# Side-chain changes in a nanobody designed against dihydroneopterin aldolase

The target was dihydroneopterin aldolase from Chlamydiia: MLGIVGFKNYRLSCIIGVYPYERKHPQELSIDVCYEIDFALITLSDDLSKAVCYASLAEFCSQVAQEGAYQMLETLAHELVLKLADKFSLHWVKVMIRKEKAISLASCTFVELEYGNRLST

The starting binder was a 117-residue nanobody (VHH): QVQLVESGGGLVQPGGSLRLSCAASRSFDDFAYMGWYRQAPGKERESVASHFSEDNIRYADSVKGRFTISRDNAKNTVYLQMNSLKPEDTAVYYCTTTDILPGKRSWGQGTQVTVSS

Backbone model:
Amino acid sequence: MLGIVGFKNYRLSCIIGVYPYERKHPQELSIDVCYEIDFALITLSDDLSKAVCYASLAEFCSQVAQEGAYQMLETLAHELVLKLADKFSLHWVKVMIRKEKAISLASCTFVELEYGNRLST
Amino acid sequence: QVQLVESGGGLVQPGGSLRLSCAASRSFDDFAYMGWYRQAPGKERESVASHFSEDNIRYADSVKGRFTISRDNAKNTVYLQMNSLKPEDTAVYYCTTTDILPGKRSWGQGTQVTVSS
């Protein structure tokens, strides 16, 4: 039995963008992460692994973003899906990254990227 | 280019202390982050401590309460004070930073820390 789990609207502060003021002043990003797991495999670990897994994933996202100081959201999204999949052994992961106020009349700009294959059938 | 020069590694008994130093060739205002990673034999390099700002300092769970990262902006030097050392802290410790322009990661050569009786 396969299902999707994750978190939405995880806020973090990091250097992101190409403009000189962006390279010196952290900006807030909002990140959604979801991934596929086999619920039958985790039934025996019901209480402990889910809470630790979400906290560990979110902390790792902050570390990647803050250490990388990337210029493009696309680069950050690309690094996140690859590193999350590798570190947590995920066969499928999707990230959405939102950056507020990049366009004055839009509420945010975003990148959505997924990596790997959903296990159907 | 930035050059990072580590010092302060060595052999120490369990429960002992060491202070690692990393001198950077440029001002800390040029960096998004400075930190320490370590790599034990047969393991992947792992983050130990990160200094993003005075209000954003992070430690690996395995070292919380024992290690302290700090910096001296006048000397362009970041420190890792390591207390209550354990055999599992044995590793090569690397200083690392990301340059704000152009966002490039740099690494020191590493300094060996060995904790054994």

The site centred on a helical stretch of the target bearing Glu59, Ser62, Gln63, Gln66, Glu67 and Gly68, followed by a loop of Ala69, Tyr70 and Gln71. Target Ile15, Arg23 and Asp86 lay nearby. Numbering is sequential along each chain, without an antibody numbering scheme.

All structures and outcomes here were computed from models of the interface, and none was measured. Each step made substitutions in the template, meaning the best nanobody up to that point, and was compared with it.

## 1. p.Thr98Ala

Thr98 in the nanobody's CDR3 hydrogen-bonded to the backbone of target Glu67. With alanine there, the variant was a far poorer predicted binder and was dropped. The model could not place it reliably on the target. Alanine has no hydroxyl, so losing that bond probably contributed.

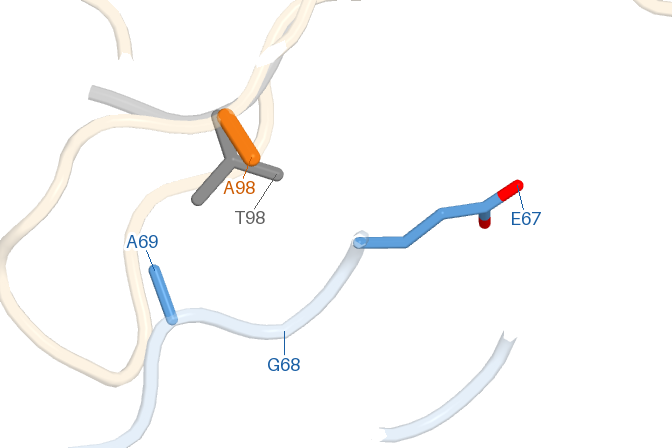
The p.Thr98Ala variant laid onto the template's pose near target Glu67, Gly68 and Ala69, with the old side chain gray, the new one orange and target residues blue. Only one of the repeated predictions is pictured each time, with dashes for its possible hydrogen bonds; the text counts only contacts that most of the models share.

## 2. p.Phe52Trp, p.Arg58Leu, p.Pro102Ala, p.Gly103Leu

In CDR2, Phe52 lay against target Gln66 and Glu67, while Arg58 formed a salt bridge with Glu59 and a hydrogen bond to Gln66. In CDR3, Pro102 made a backbone hydrogen bond to target Gln71, and Gly103 grazed Arg23, Gly68 and Ala69.

This set underperformed badly in silico, and no dependable pose emerged. Leucine cannot replace arginine's polar bonds, and tryptophan may have crowded the helix, but neither effect was isolated.

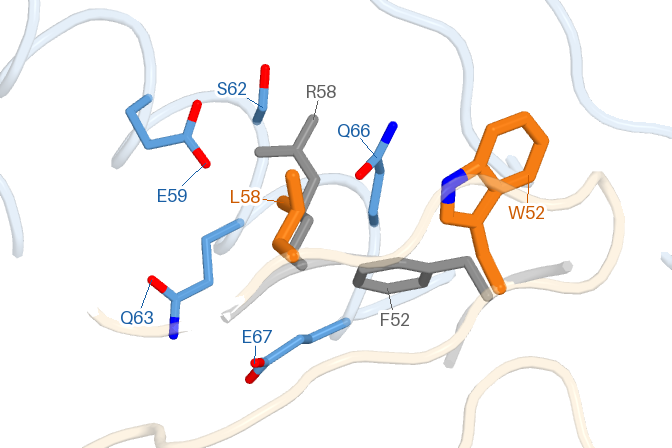
The p.Phe52Trp and p.Arg58Leu substitutions laid onto the template's pose beside target Glu59, Gln66 and Glu67.

## 3. p.Ala32Pro, p.Ser50Ala, p.Arg58His, p.Arg105Tyr

Ala32 in CDR1 and Ser50 in CDR2 only brushed target Ala69 and Glu67, respectively. Arg58 paired with target Glu59 and bonded to Gln66, and Arg105 in CDR3 formed a salt bridge with Glu67.

The result was a much poorer predicted binder, again without a trustworthy pose. Removing both positive partners from an acidic helix is a plausible cause, although proline could also have distorted CDR1.

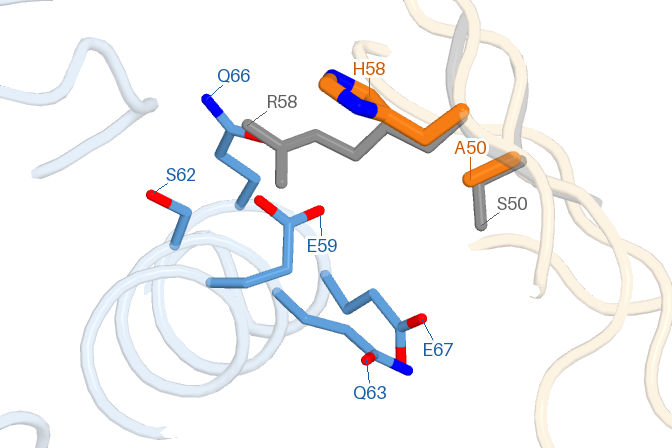
The p.Arg58His and p.Ser50Ala substitutions laid onto the template's pose near target Glu59, Gln63 and Glu67.

## 4. p.Asp29Phe

Asp29 in CDR1 had no consistent contact with the target. The phenylalanine variant underperformed in silico, so aspartate stayed. The ring found no lasting partner either, which left the decline unexplained by contacts.

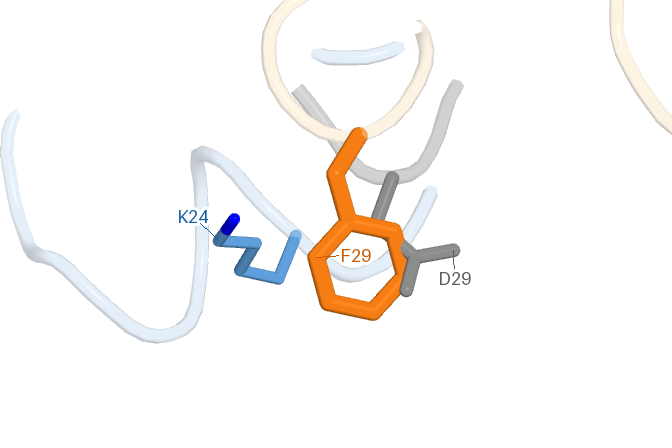
The p.Asp29Phe substitution shown with target Lys24.

## 5. p.Phe52Leu, p.Asn56Lys, p.Pro102Ser, p.Gly103Leu

Phe52 covered target Gln66 and Glu67, and Asn56, also in CDR2, hydrogen-bonded to Gln66. Pro102 had its backbone bond to target Gln71, with Gly103 skimming the surface nearby.

Predicted binding was about unchanged, and the template was kept. Leu52 retained only Gln66, Lys56 just reached target Ser13, and Ser102 had no stable contact. Binder Ile100 also stopped packing against target Arg23. Leu103, however, settled against target Gln71, which may have offset some of these losses.

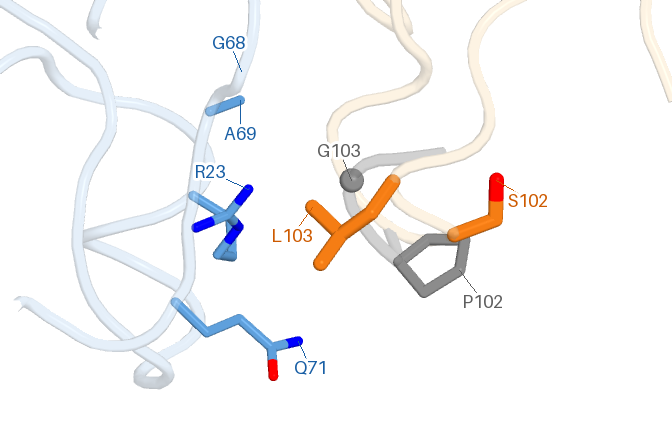
The p.Gly103Leu and p.Pro102Ser substitutions near target Arg23, Gly68, Ala69 and Gln71.

## 6. p.Leu101Ile

Leu101 in CDR3 rested on target Arg23. Its isomer performed about equally in silico and was not adopted. Ile101 made the same contact, suggesting that the position of the branch mattered little here.

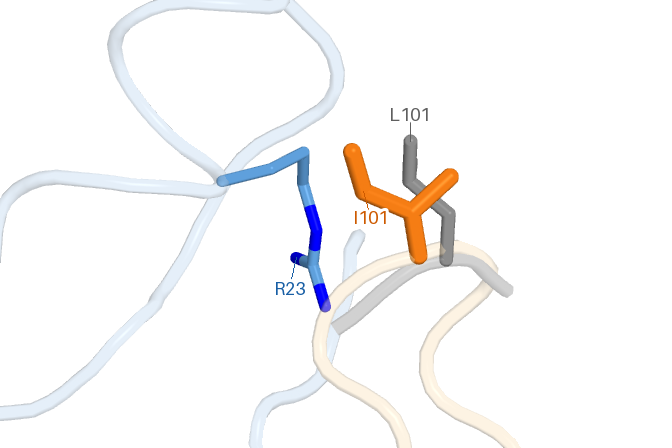
The p.Leu101Ile substitution beside target Arg23.

## 7. p.Tyr33Phe

Tyr33 in CDR1 packed against target Glu67. Removing its hydroxyl gave a better predicted binder, which became the template.

Phe33 kept the same packing. The tyrosine had shown no hydrogen bond to the target, so its hydroxyl may have been shielded from water with nothing gained in return. A plain ring could cover the glutamate's methylene groups without that cost.

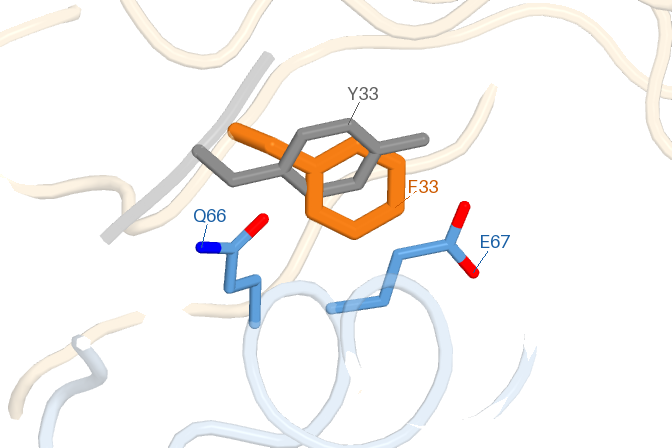
The p.Tyr33Phe substitution beside target Gln66 and Glu67.

## 8. p.Phe52Leu, p.Thr98Arg, p.Ile100Arg, p.Pro102Lys

Phe52 lay on target Gln66 and Glu67, and Thr98 bonded to the Glu67 backbone. Ile100 in CDR3 packed against target Arg23 and hydrogen-bonded to it through its own backbone, while Pro102 bonded to Gln71.

In silico, the variant underperformed by a wide margin. Arg98 kept the bond and leaned on target Gly68. Arg100 kept its backbone bond and reached the backbone of target Lys24, but lost the packing. Leu52 held only Gln66, Lys102 had no steady partner, and binder Arg58 lost its bond to Gln66. Extra positive charge near target Arg23 and Lys24 may have been unfavorable, as may the bulk at position 98.

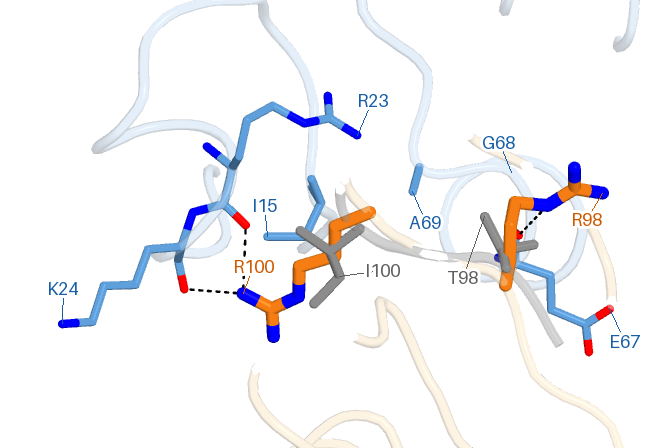
The p.Thr98Arg and p.Ile100Arg substitutions near target Arg23, Lys24, Glu67 and Gly68.

## 9. p.Phe33His

The template's Phe33 sat against target Glu67. Histidine made it a far poorer predicted binder. His33 still packed there, and binder Thr98 began to do so too, so the contacts did not explain the drop. Together with step 7, the result suggested a preference for a nonpolar ring.

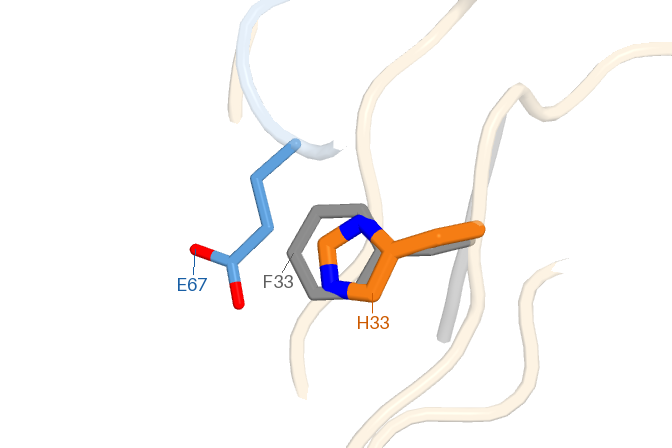
The p.Phe33His substitution beside target Glu67.

## 10. p.Thr98Lys

Thr98 still held the backbone of target Glu67. Lysine underperformed it in silico. Lys98 only grazed target Glu67, Gly68 and Ala69, and binder Pro102 lost its bond to Gln71, although framework Tyr37 gained one to Gln63. The long chain was probably a poor fit for such a short-range backbone contact, despite the acid nearby.

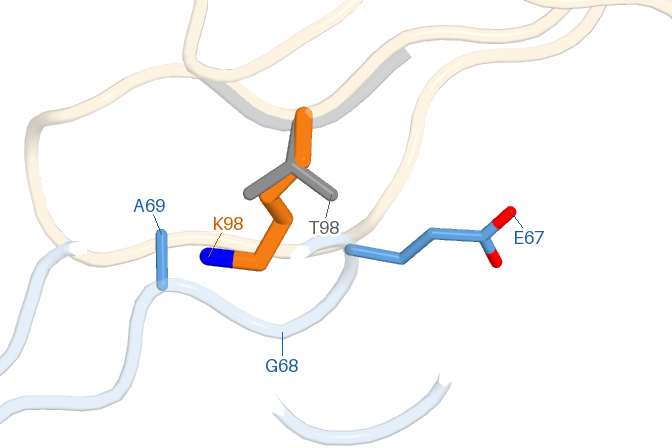
The p.Thr98Lys substitution near target Glu67, Gly68 and Ala69.

## 11. p.Asn56Thr

Asn56 hydrogen-bonded to target Gln66. The threonine version was a poorer predicted binder. Thr56 made no lasting contact, probably because its hydroxyl reached less far than the amide. Binder Glu54 gained packing on target Pro26, while Pro102 lost its bond to Gln71. Step 5 had lost the Asn56 bond without a net penalty, so its value seemed to depend on context.

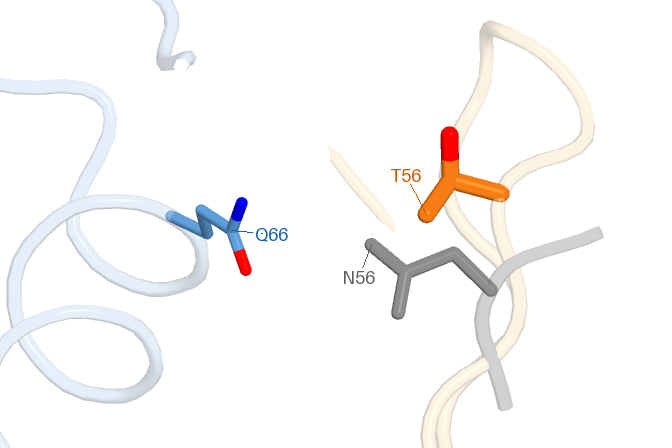
The p.Asn56Thr substitution near target Gln66.

## 12. p.Ser50Thr

In this template, Ser50 hydrogen-bonded to target Glu67. Threonine made little difference in silico, and serine was retained. Thr50 preserved the bond and added packing against the same glutamate, so there was apparently room for a methyl group but little benefit from it.

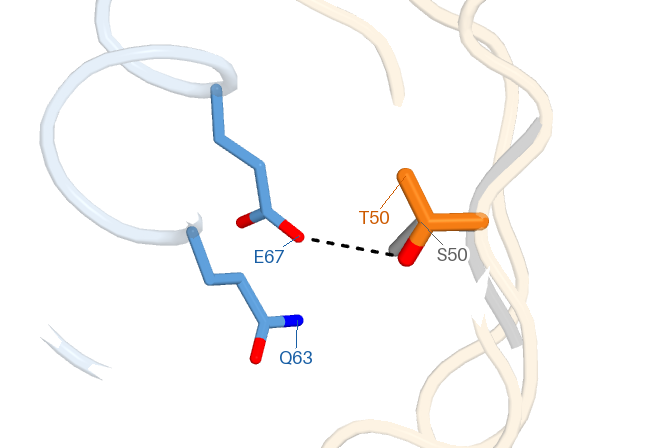
The p.Ser50Thr substitution beside target Gln63 and Glu67.

## 13. p.Leu101Asp, p.Pro102Thr, p.Gly103Arg, p.Arg105Lys

Leu101 rested on target Arg23, Pro102 bonded to Gln71, Gly103 lightly touched Arg23, Gly68 and Ala69, and Arg105 paired with Glu67.

The variant roughly matched the template in silico and did not replace it. Asp101 and Thr102 gave up most of the old contacts, but Arg103 bonded to the backbone of target Gly68 and lay along Ala69 and Tyr70. Lys105 preserved the salt bridge. Binder Ser50 and Phe52 lost their hold on Glu67, with Phe52 picking up target Ser13 and Cys14. Gains and losses probably cancelled.

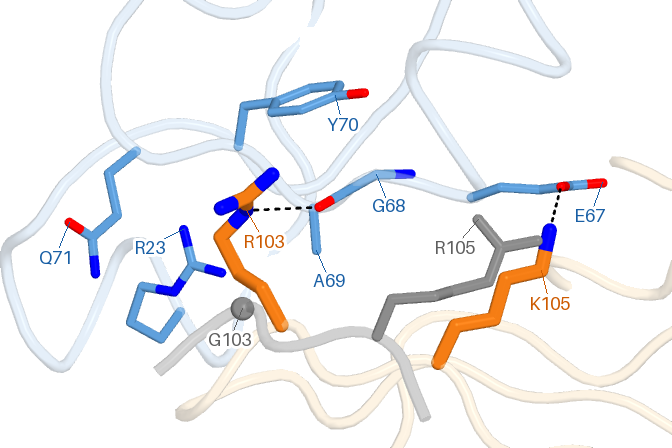
The p.Gly103Arg and p.Arg105Lys substitutions near target Glu67, Gly68, Ala69 and Tyr70.

## 14. p.Thr98Asn

This step again replaced the hydroxyl that bonded to the backbone of target Glu67. A poorer predicted binder resulted, even though Asn98 bonded to the backbone at both Glu67 and Gly68. Hydrogen bonding alone therefore could not explain the preference for threonine. Its compact, branched shape may have fitted better or steadied the base of CDR3.

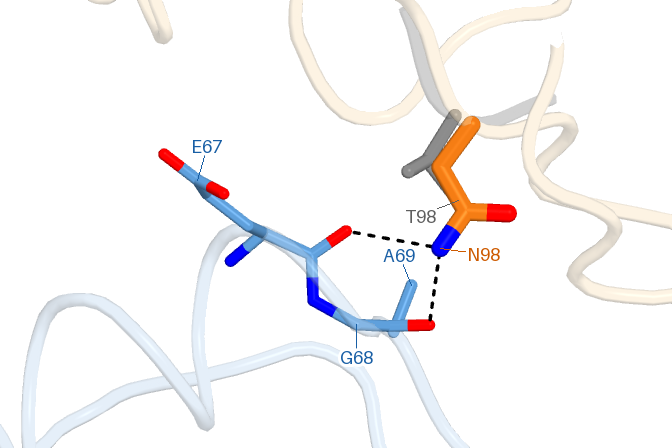
The p.Thr98Asn substitution near target Glu67, Gly68 and Ala69.

## 15. p.Asp99Glu, p.Leu101Ala, p.Pro102Thr, p.Gly103Asn

Asp99 in CDR3 had no steady partner on the target. Leu101 packed against target Arg23, Pro102 bonded to Gln71, and Gly103 brushed Arg23, Gly68 and Ala69.

The combination outperformed the template in silico, and all four substitutions were carried forward. Glu99 made no steady contact, Ala101 and Thr102 touched the target only lightly, and Asn103 extended the glancing contacts to target Tyr70 and Gln71. These contacts did not account for the gain. The loop may have adopted a more comfortable shape, but no single substitution could be credited.

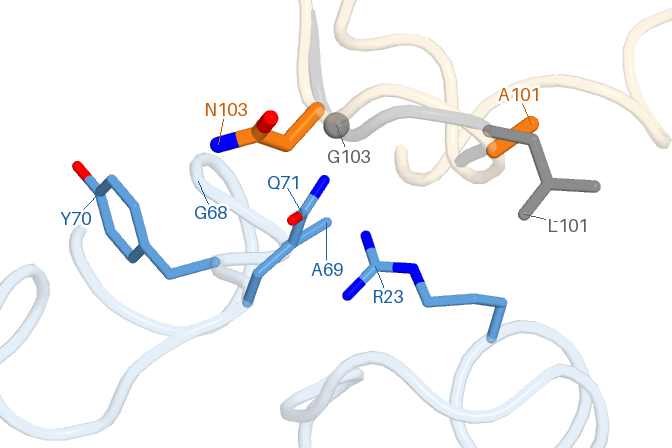
The p.Gly103Asn and p.Leu101Ala substitutions near target Arg23, Ala69, Tyr70 and Gln71.

## 16. p.Phe52Leu

Phe52 still spanned target Gln66 and Glu67. With leucine as the only change, predicted binding stayed about level, and phenylalanine was kept. Leu52 packed against Gln66 alone, while binder Arg58 gained contact with target Ser62. An aromatic ring was apparently not required here.

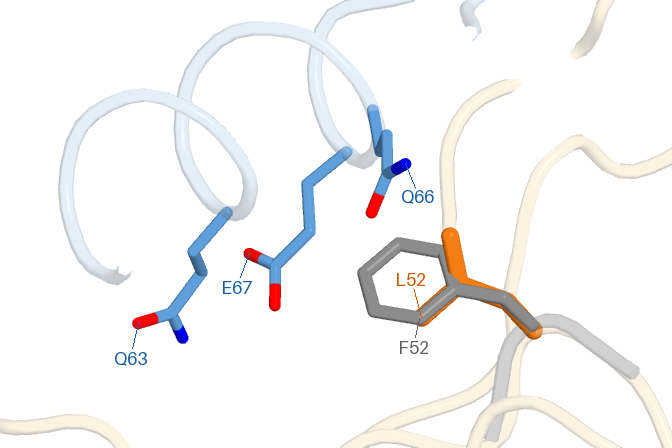
The p.Phe52Leu substitution beside target Gln63, Gln66 and Glu67.

## 17. p.Phe52Tyr, p.Asn56Asp, p.Thr98Ala, p.Asn103Asp

Phe52 and Asn56 both engaged target Gln66, with Phe52 also on Glu67. Thr98 bonded to the Glu67 backbone, and Asn103 skimmed Arg23 and the stretch from Gly68 to Gln71.

The variant underperformed severely in silico and could not be positioned with confidence. Ala98 alone had done likewise in step 1, making it a likely contributor. The new aspartates may also have been repelled by the acidic helix.

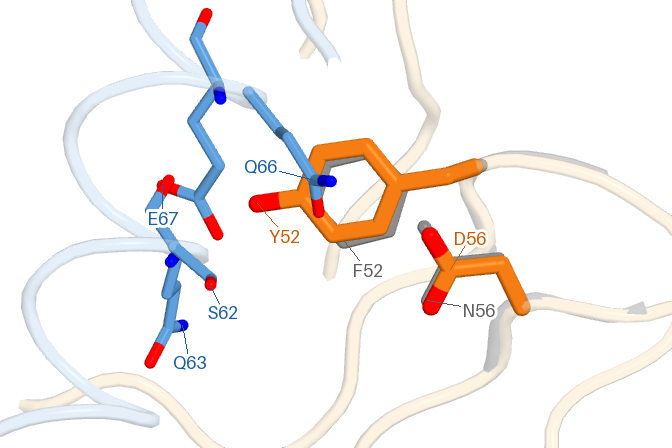
The p.Phe52Tyr and p.Asn56Asp substitutions laid onto the template's pose near target Gln63, Gln66 and Glu67.

## 18. p.Phe52Tyr, p.Glu54Asp, p.Ala101Asp, p.Arg105Lys

Phe52 lay on target Gln66 and Glu67, while Glu54 in CDR2 had no stable contact. Ala101 grazed target Arg23 and Gln71, and Arg105 formed its salt bridge with Glu67.

This was a poorer predicted binder and was set aside. Each new residue reproduced its predecessor's contacts, leaving no clear explanation. Asp101 and Lys105 had appeared in step 13 without net harm, which cast some suspicion on the CDR2 pair but did not settle the matter.

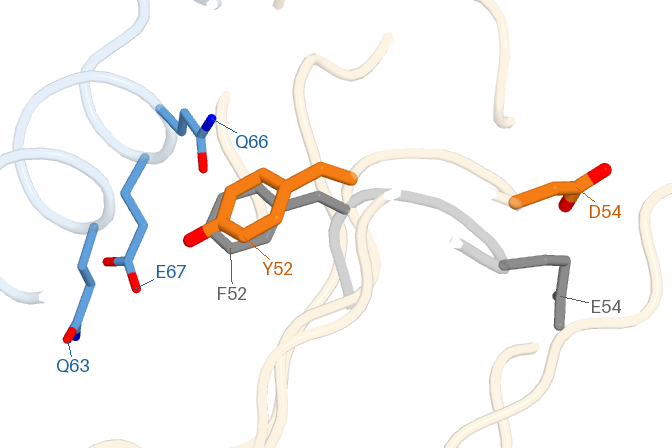
The p.Phe52Tyr and p.Glu54Asp substitutions shown with target Gln63, Gln66 and Glu67.

## What the predictions favor for this target

The best design came from step 15 and carried p.Tyr33Phe, p.Asp99Glu, p.Leu101Ala, p.Pro102Thr and p.Gly103Asn. It was a far better predicted binder than the starting nanobody, although confidence in its modelled interface was only moderate.

Its sequence was: QVQLVESGGGLVQPGGSLRLSCAASRSFDDFAFMGWYRQAPGKERESVASHFSEDNIRYADSVKGRFTISRDNAKNTVYLQMNSLKPEDTAVYYCTTTEIATNKRSWGQGTQVTVSS

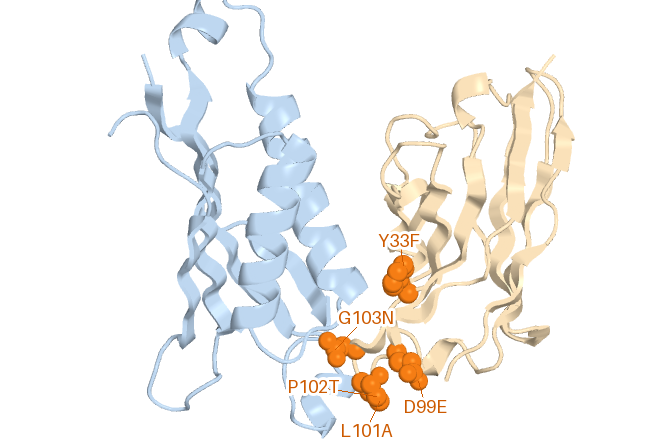
The whole final complex, with the target pale blue, the nanobody pale orange and the side chains that differ from the start as orange spheres.

Target Glu67 was the hub of the interface. Around it, the predictions favored a nonpolar ring at binder position 33, a small hydroxyl side chain at 50, a positive charge at 105 and, most clearly, threonine at 98 for the backbone bond. Framework Tyr37 also packed against and bonded to this glutamate, but was never varied.

Along the helix, the models favored phenylalanine or leucine at binder position 52 and asparagine at 56, both facing target Gln66. Binder Ser47 bonded to Gln63, and Arg58 ended up packing against Glu59 rather than forming a salt bridge. Ile100 held target Arg23 through packing and a backbone bond. Binder positions 101 to 103 accepted varied chemistry, and the best design touched the target only lightly there.

The predictions argued against histidine at 33, phenylalanine at 29, threonine at 56, and alanine, lysine or asparagine at 98. Replacing Arg58 and loading CDR3 with several extra positive charges also fared badly, though only in combinations. Binder Glu44 remained close to the like-charged target Asp86, a possible liability that went untested.